# Questions and Answers on a Minibinder for a GreA/GreB Family Elongation Factor

What is the target? It is a GreA/GreB family elongation factor from an unclassified Bradyrhizobium, and the sequence shown may be one domain of it. Proteins of this family act on RNA polymerase during transcription.

Target sequence: MNYARSSHFHPTKLPPVTISKTDRARLVSIAVAALTDRRRSAAASNLLRELDRATIVPDAQFPENVVAVHSRVHLRDNITGEDSRITLVLPGETCAGPNALSVLTLLGAALIGLSEGASIDWCAASGDRSSKTVLRCE

What is the starting design? It is a minibinder of 85 residues.

Starting sequence: DDEDDFEEYNDERARIIIRIIIRLLGKEEVTVEVVKEFIEAIRKLIKNKKEKIRDIKEMIRTFSDNPEIYKIAKEYLKIVKKQAQ

Folding the sequences together gives this model.
Amino acid sequence: MNYARSSHFHPTKLPPVTISKTDRARLVSIAVAALTDRRRSAAASNLLRELDRATIVPDAQFPENVVAVHSRVHLRDNITGEDSRITLVLPGETCAGPNALSVLTLLGAALIGLSEGASIDWCAASGDRSSKTVLRCE
Amino acid sequence: DDEDDFEEYNDERARIIIRIIIRLLGKEEVTVEVVKEFIEAIRKLIKNKKEKIRDIKEMIRTFSDNPEIYKIAKEYLKIVKKQAQ
Repeated sequence: MNYARSSHFHPTKLPPVTISKTDRARLVSIAVAALTDRRRSAAASNLLRELDRATIVPDAQFPENVVAVHSRVHLRDNITGEDSRITLVLPGETCAGPNALSVLTLLGAALIGLSEGASIDWCAASGDRSSKTVLRCE
Repeated sequence: DDEDDFEEYNDERARIIIRIIIRLLGKEEVTVEVVKEFIEAIRKLIKNKKEKIRDIKEMIRTFSDNPEIYKIAKEYLKIVKKQAQ
């Protein structure tokens, strides 16, 4: 069963994204406003692409097991095996606590709308591969 | 890609995002504030005058049913057409 292990990973297919109607409206506005900010433009662009492909549901029908703004998310780093916890927040709310992660970050934009059990892979600007699994969403 | 600040392809990437924004904003009620931010994005991200005019005209067509947005977009179109004249 020992195969050659020098295979490289490519970015994987994108998982489904579900976003509430309220979150869609405010996230579009937030991302558009951030497009001209050089520090946030990459995250803003990614967020707009995710919003464009997302399934939009009314707030009352939003599933409990899907990451939304203000969700507490338990993550697994698929490469290191390390767990972490974050609270997904709007920009300007990062002083809310040590685990606050803005939706206008590469990780925050990747997490919004993912279901429990979903994984997301991406390449950082450094070229390093990143891979996280949503273990739990509250 | 943020570290690749090459001018030669910035307009194409920006135009893809501009089209996404037009599609997203066309599907819901929009505020004047969001439209002003979008116009600012076109102004800063699209450097070619003809492409700016094209994007603004598409915005005017998309939001023709909203008189306040239509007026804002038409005013900005006048400003862009006067540039370099």

How does it sit? Helix 1 of the binder carries much of the modelled interface. Its Ile17 packs against target Leu35, Ser45 and Arg49, Ile20 against target Leu48, Arg49 and Asp52, and Ile21 against target Val32 and Leu48. Binder Leu24 rests on target Val28, Leu51 and Asp52, and its backbone hydrogen-bonds to target Arg24. Two salt bridges flank this greasy strip: binder Arg23 with target Asp52, and binder Glu28, in the loop after helix 1, with target Arg24. Helix 2 adds Val34 on target Ser29, Glu37 on target Ala33 and Lys44 on target Thr36.

How are the answers known? Both the structures and the binding verdicts below come from computation, not from experiment. Each mutant is compared with the parent sequence, meaning the best design so far.

## 1. Serine at position 5 and methionine at position 28

With serine in place of Asp5 in helix 1 and methionine in place of Glu28 in the loop, is binding to the target tightened or loosened?

Result: Tightened, by the prediction, and this double mutant becomes the parent sequence. Glu28 gives up its salt bridge with target Arg24, while Met28 packs on target Ala25 and Val28. A plausible reason is that a nonpolar side chain suits these nonpolar neighbors. Residue 5 touches nothing before or after, but the mutations are made together, so neither can be credited alone. Elsewhere, binder Glu3 gains a salt bridge with target Arg38, and the backbone hydrogen bond to target Arg24 passes from binder Leu24 to Lys27.

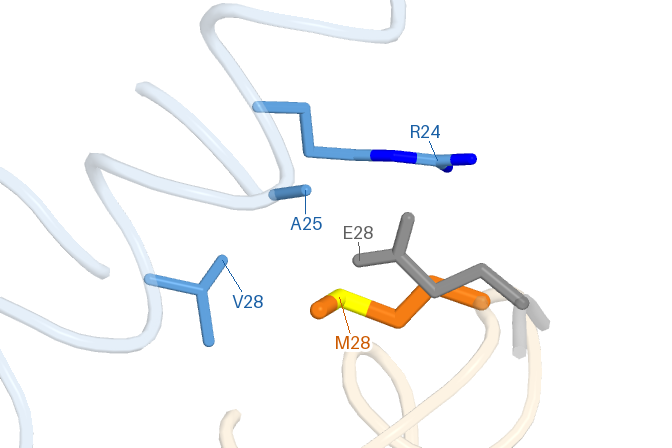
Methionine in place of Glu28 (old side chain gray, new one orange, target residues blue), with target Arg24, Ala25 and Val28 drawn. Each close-up shows one of several predicted models, with close polar atoms joined by dashes; only those that persist from model to model count as bonds in the text.

## 2. Arginine at position 6 and glutamate at position 13

How does the mutant with arginine in place of Phe6 and glutamate in place of Arg13, both in helix 1, stack up against the parent sequence on binding?

Result: Roughly level, as predicted, so the parent stays. Arg6 finds no steady partner, just as Phe6 had none. Glu13 comes only marginally near target Arg5 and Ser6. The modelled pose shifts and binder Glu3 lets go of target Arg38. The contacts offer no gain that would clearly offset this loss.

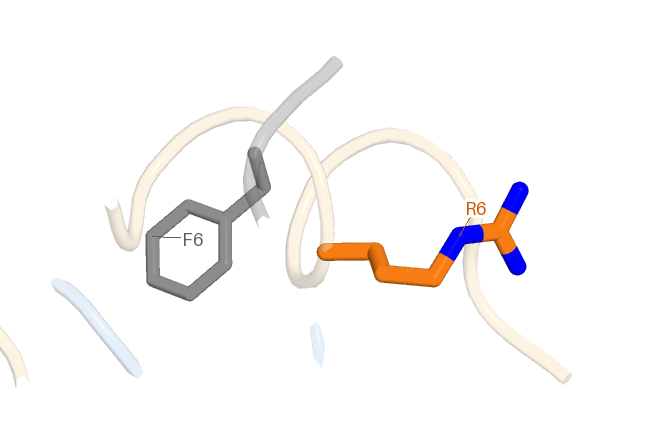
Arginine in place of Phe6, with the old binder laid onto the new pose and no target residue close enough to be drawn.

## 3. Leucine at position 34

Does leucine in place of Val34, in helix 2, disrupt the binder's association with the target?

Result: No, association is predicted to be essentially unaffected, and the parent is kept. Val34 packs on target Ser29; the longer Leu34 keeps that contact and adds target Val32. Binder Glu3 loses target Arg38 at the same time. The extra nonpolar contact is probably too small a change to matter here.

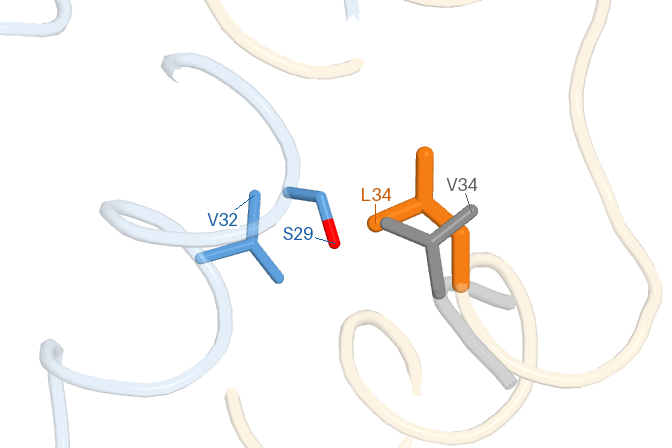
Leucine in place of Val34, with target Ser29 and Val32 drawn.

## 4. Tryptophan at position 6

With tryptophan in place of Phe6, near the start of helix 1, is binding to the target tightened or loosened?

Result: Seemingly neither, in the prediction; the parent sequence stands. Phe6 has no steady contact, and the larger aromatic ring of Trp6 only grazes target His8. Binder Glu3 again loses target Arg38. Added size seems to bring little where the target is barely within reach.

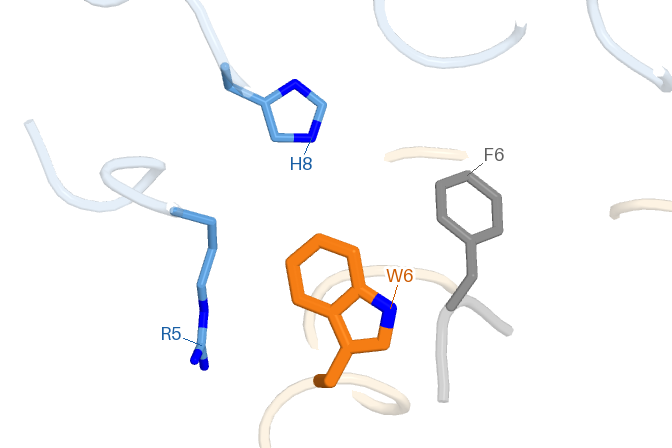
Tryptophan in place of Phe6, with the old binder laid onto the new pose and target Arg5 and His8 drawn.

## 5. Methionine at position 3

How does the mutant with methionine in place of Glu3, in helix 1, stack up against the parent sequence on binding?

Result: Roughly level, by computation, and the parent does not change. Glu3 packs on target Arg38 and forms a salt bridge with it. Uncharged Met3 cannot keep that bridge and has no steady contact at all. The level result suggests that this charge pair contributes little to the predicted binding.

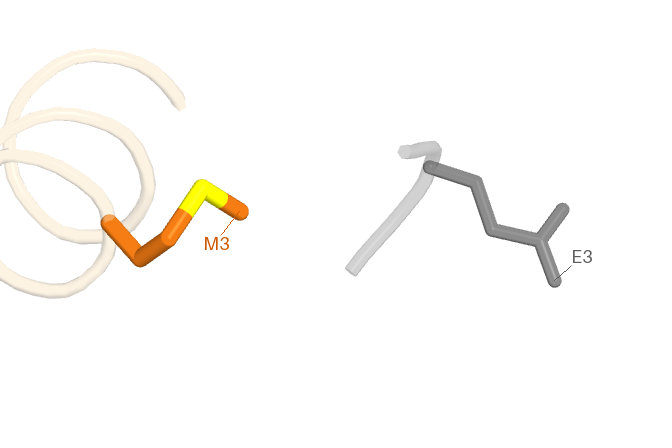
Methionine in place of Glu3, with the old binder laid onto the new pose and no target residue close enough to be drawn.

## 6. Asparagine at position 5

Does asparagine in place of Ser5, in helix 1, disrupt the binder's association with the target?

Result: No, association is modelled as unaffected, and Ser5 remains in the parent. Neither side chain has a steady target contact, and no other contact is seen to change. One small polar residue replaces another away from the interface, which fits the lack of effect.

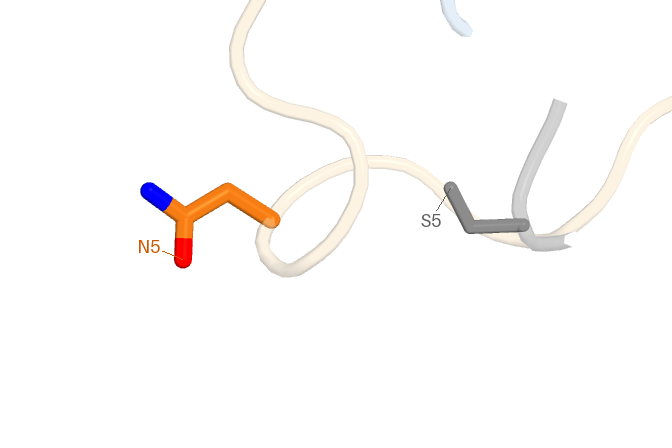
Asparagine in place of Ser5, with the old binder laid onto the new pose and no target residue close enough to be drawn.

## 7. Asparagine at position 3

With asparagine in place of Glu3, is binding to the target tightened or loosened?

Result: Seemingly neither, going by the prediction, so the parent sequence keeps Glu3. Asparagine is polar but uncharged, so the salt bridge with target Arg38 disappears, and the packing there goes too. As with methionine at this position, the loss carries no visible cost.

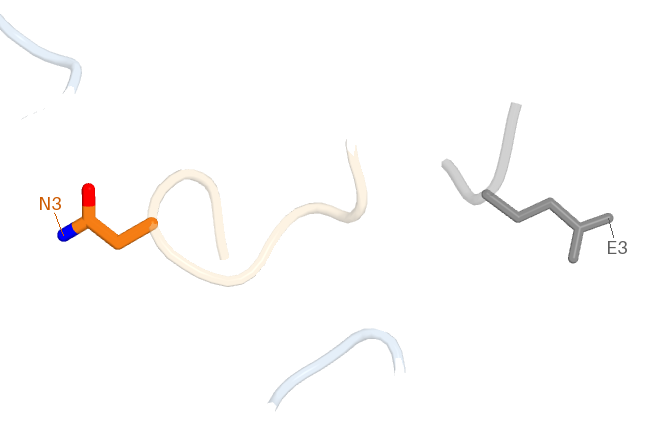
Asparagine in place of Glu3, with the old binder laid onto the new pose and no target residue close enough to be drawn.

## 8. Methionine at position 13 and glutamate at position 27

How does the mutant with methionine in place of Arg13 and glutamate in place of Lys27, both in helix 1, stack up against the parent sequence on binding?

Result: About even with it in the computed comparison; the parent is retained. Met13 touches nothing steadily, as Arg13 did before it. At position 27 the backbone hydrogen bond to target Arg24 survives, and the new negative charge adds a salt bridge with that same arginine. The pose shifts, however, and binder Glu3 loses target Arg38. The contacts do not show why the new bridge brings no net benefit.

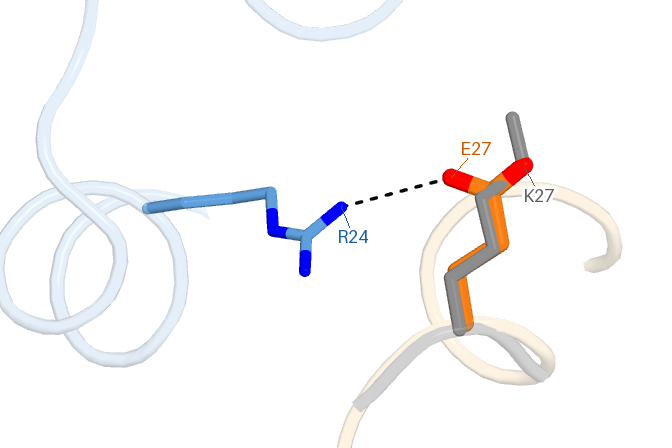
Glutamate in place of Lys27, with target Arg24 drawn.

## 9. Arginine at position 24 and alanine at position 28

Does the pair of mutations, arginine in place of Leu24 in helix 1 and alanine in place of Met28 in the loop, disrupt the binder's association with the target?

Result: Yes, association is predicted to be severely disrupted, and the parent sequence stays. Leu24 packs on target Val28, Leu51 and Asp52, while Met28 packs on target Ala25 and Val28. The mutant has no reliable modelled placement, so its new contacts cannot be read. Putting a charge in a largely nonpolar contact and shortening a second nonpolar side chain could both hurt; their shares are not separated.

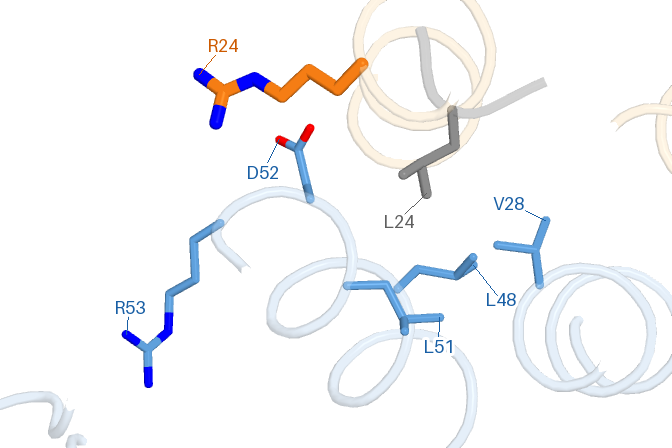
Arginine in place of Leu24, with the variant laid onto the earlier design's pose and target Val28, Leu48, Leu51, Asp52 and Arg53 drawn.

## 10. Asparagine at position 24 and tyrosine at position 34

With asparagine in place of Leu24 in helix 1 and tyrosine in place of Val34 in helix 2, is binding to the target tightened or loosened?

Result: Loosened, and by a large margin in the prediction; the parent is unchanged. Here too the model settles on no trustworthy pose. Leu24 had packed on target Val28, Leu51 and Asp52, and Val34 on target Ser29. Polar asparagine is a likely poor substitute for leucine beside Val28 and Leu51, but the bulkier Tyr34 may share the blame.

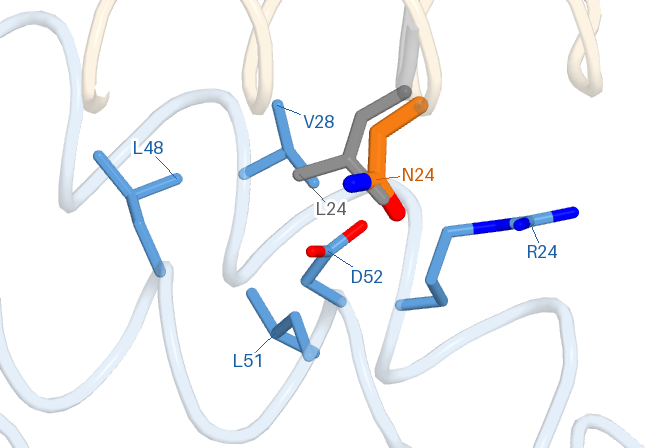
Asparagine in place of Leu24, with target Arg24, Val28, Leu48, Leu51 and Asp52 drawn.

## 11. Threonine at position 21

How does the mutant with threonine in place of Ile21, in helix 1, stack up against the parent sequence on binding?

Result: Ahead of it, by prediction, and this mutant becomes the new parent sequence. Ile21 packs on target Val32 and Leu48, whereas the smaller Thr21 makes only marginal contact with them. Around it, binder Ile17 gains target Leu48, and Lys27 exchanges its backbone hydrogen bond to target Arg24 for a salt bridge with target Asp52 and a side-chain hydrogen bond to that residue's backbone. Binder Ile20 loses target Leu48, and Glu3 loses its packing on target Arg38. The smaller side chain may let its neighbors settle better.

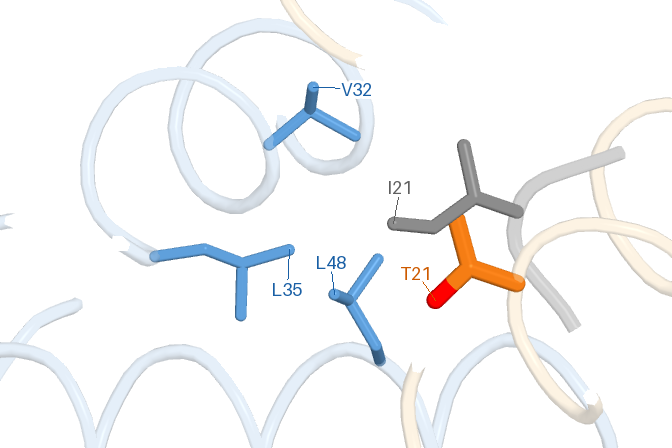
Threonine in place of Ile21, with target Val32, Leu35 and Leu48 drawn.

## 12. Alanine at position 8

Does alanine in place of Glu8, in helix 1, disrupt the binder's association with the target?

Result: No, association is expected to be unaffected, and the parent carries on. Neither Glu8 nor Ala8 has a steady target contact. In helix 2, binder Leu45 loses its packing on target Leu35, without a visible penalty. Removing a charge that meets nothing on the target plausibly changes little.

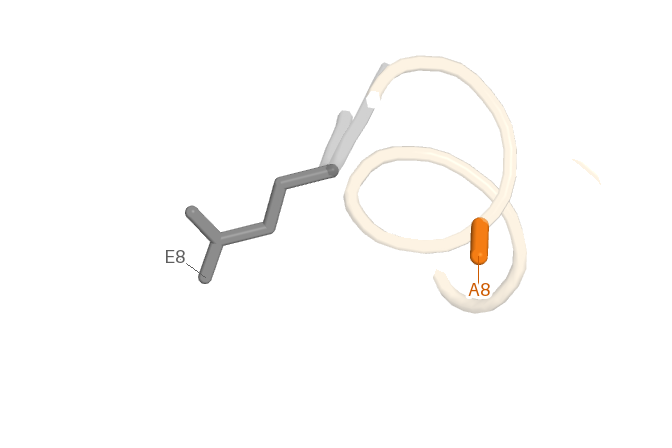
Alanine in place of Glu8, with the old binder laid onto the new pose and no target residue close enough to be drawn.

## 13. Isoleucine at position 45

With isoleucine in place of Leu45, in helix 2, is binding to the target tightened or loosened?

Result: Seemingly neither, as modelled, so Leu45 stays in the parent. Both side chains pack on target Leu35 and Thr36, and binder Phe38 also gains target Leu35. Leucine and isoleucine are equally nonpolar and alike in size, which fits the near tie.

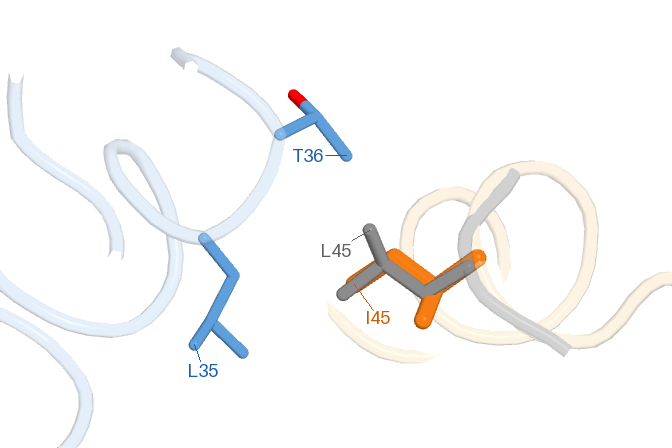
Isoleucine in place of Leu45, with target Leu35 and Thr36 drawn.

## 14. Leucine at position 34, in the new parent

How does the mutant with leucine in place of Val34 stack up against the parent sequence on binding, now that Thr21 is present?

Result: Roughly level in the prediction, and the parent keeps Val34. Leu34 again holds target Ser29 and adds target Val32. Meanwhile, binder Leu24 loses target Asp52 and Leu45 loses target Leu35. The gain and the losses may roughly cancel.

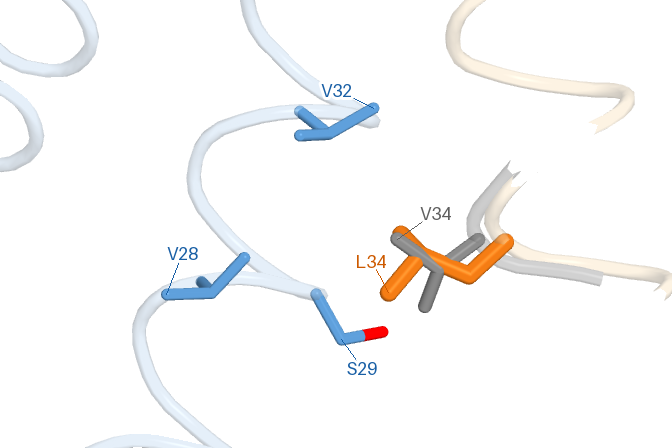
Leucine in place of Val34, with target Val28, Ser29 and Val32 drawn.

## 15. Asparagine at position 3 and valine at position 62

Does the pair of mutations, asparagine in place of Glu3 in helix 1 and valine in place of Thr62 in helix 3, disrupt the binder's association with the target?

Result: No, the computed association is unaffected, and the parent remains. Neither position has a steady target contact before or after; in this parent, Glu3 has already lost target Arg38. Binder Glu37 gains packing on target Ala33, while Leu45 loses target Leu35 and Thr36. Changes this far from the target's surface have little direct means of helping.

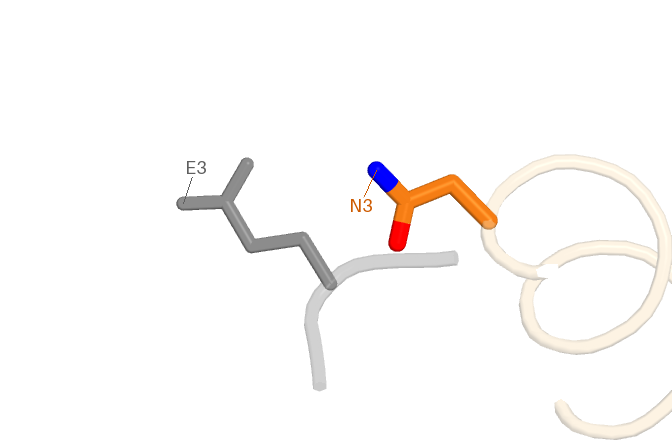
Asparagine in place of Glu3, with the old binder laid onto the new pose and no target residue close enough to be drawn.

## 16. Phenylalanine at position 21

With phenylalanine in place of Thr21, in helix 1, is binding to the target tightened or loosened?

Result: Loosened, and strongly so in the prediction; the parent holds. Phe21 actually packs more than Thr21 did, on target Val28 and Val32. But binder Ile17 loses target Leu48, Leu24 loses target Val28, and Lys27 returns to a backbone hydrogen bond to target Arg24. The large ring probably crowds its neighbors, although the contacts alone do not explain so steep a drop.

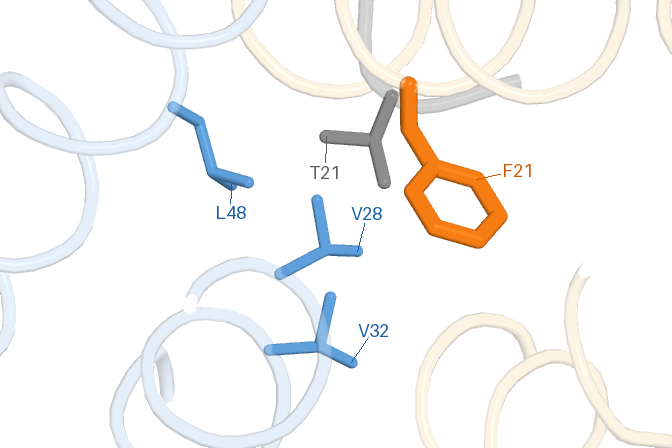
Phenylalanine in place of Thr21, with target Val28, Val32 and Leu48 drawn.

## 17. Glutamate at position 13

How does the mutant with glutamate in place of Arg13, in helix 1, stack up against the parent sequence on binding?

Result: On a par with it, by computation, so Arg13 remains. Neither side chain has a steady target contact. The pose shifts: binder Tyr9 packs on target Ser41 and hydrogen-bonds to its backbone, while Lys27 loses both of its links to target Asp52. These exchanges may balance out.

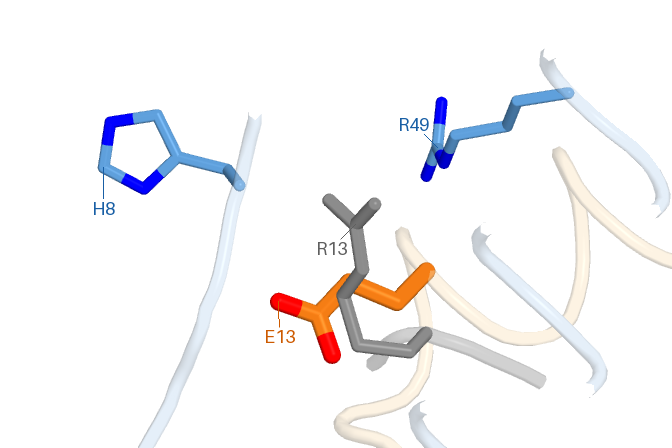
Glutamate in place of Arg13, with target His8 and Arg49 drawn.

## 18. Tyrosine at position 13 and alanine at position 45

Does the pair of mutations, tyrosine in place of Arg13 in helix 1 and alanine in place of Leu45 in helix 2, disrupt the binder's association with the target?

Result: Yes, association is predicted to be disrupted, plainly though not drastically, and the parent is kept. Tyr13 gains packing on target Tyr3, Ser45 and Arg49. Ala45 is too small to keep Leu45's contacts with target Leu35 and Thr36. Binder Ile17 also loses target Leu48, and Lys27 loses its hydrogen bond to the backbone of target Asp52. The lost packing at position 45 is a likely contributor, but the two mutations are not tested apart.

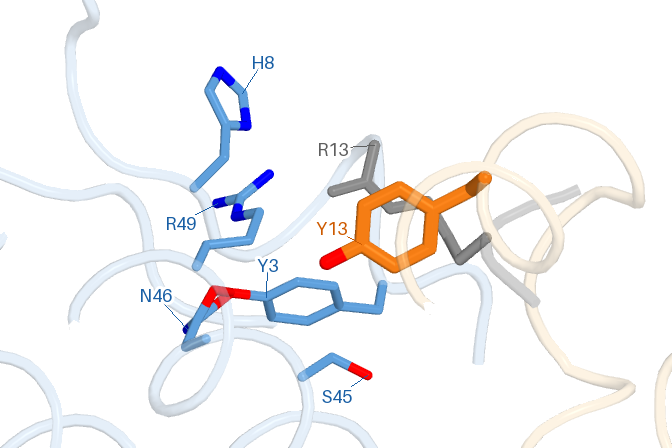
Tyrosine in place of Arg13, with target Tyr3, His8, Ser45, Asn46 and Arg49 drawn.

## What does this target want from a binder?

The best design is the parent sequence left standing, which carries Ser5, Thr21 and Met28. It is predicted to bind far better than the starting design.

Final sequence: DDEDSFEEYNDERARIIIRITIRLLGKMEVTVEVVKEFIEAIRKLIKNKKEKIRDIKEMIRTFSDNPEIYKIAKEYLKIVKKQAQ

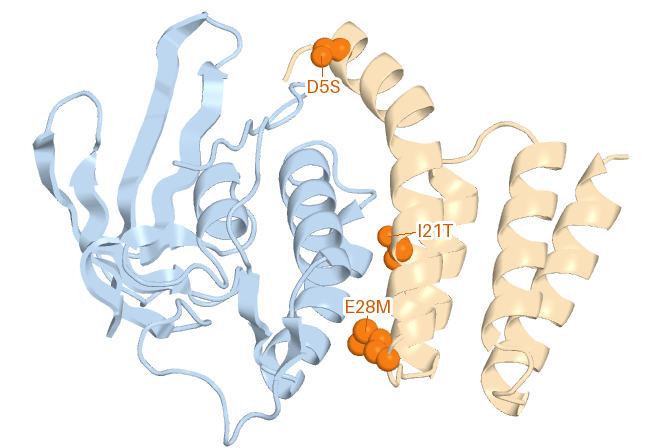
The whole final complex, with the target pale blue, the binder pale orange and the side chains that differ from the start as orange spheres.

The predictions favor a nonpolar face on helix 1, bordered by positive charge. Ile17 and Ile20 pack around target Leu35, Ser45, Leu48, Arg49 and Asp52. Leu24 lies against target Val28, Leu51 and Asp52, and should stay nonpolar: both mutants with a polar or charged residue there fare far worse, though each carries a second mutation. Arg23 and Lys27 both pair with target Asp52. Glutamate at position 27 can pair with target Arg24 instead, but shows no gain alongside its partner mutation.

Position 21 favors a small side chain. Threonine is predicted to outdo isoleucine, and phenylalanine falls far behind threonine despite touching more of the target, so more contact at one residue is no guarantee of better binding.

At position 28, methionine suits target Val28 and its surroundings, with the caution that it is never tested alone. On helix 2, position 34 accepts valine or leucine equally, and position 45 accepts leucine or isoleucine; alanine at 45 appears in a weaker mutant, again with a partner.

Positions 3, 5, 6 and 8 offer little leverage in these predictions, and no replacement for Arg13 improves on it. What to avoid, then, is polarity at position 24, bulk at position 21, and reliance on the outlying salt bridge with target Arg38.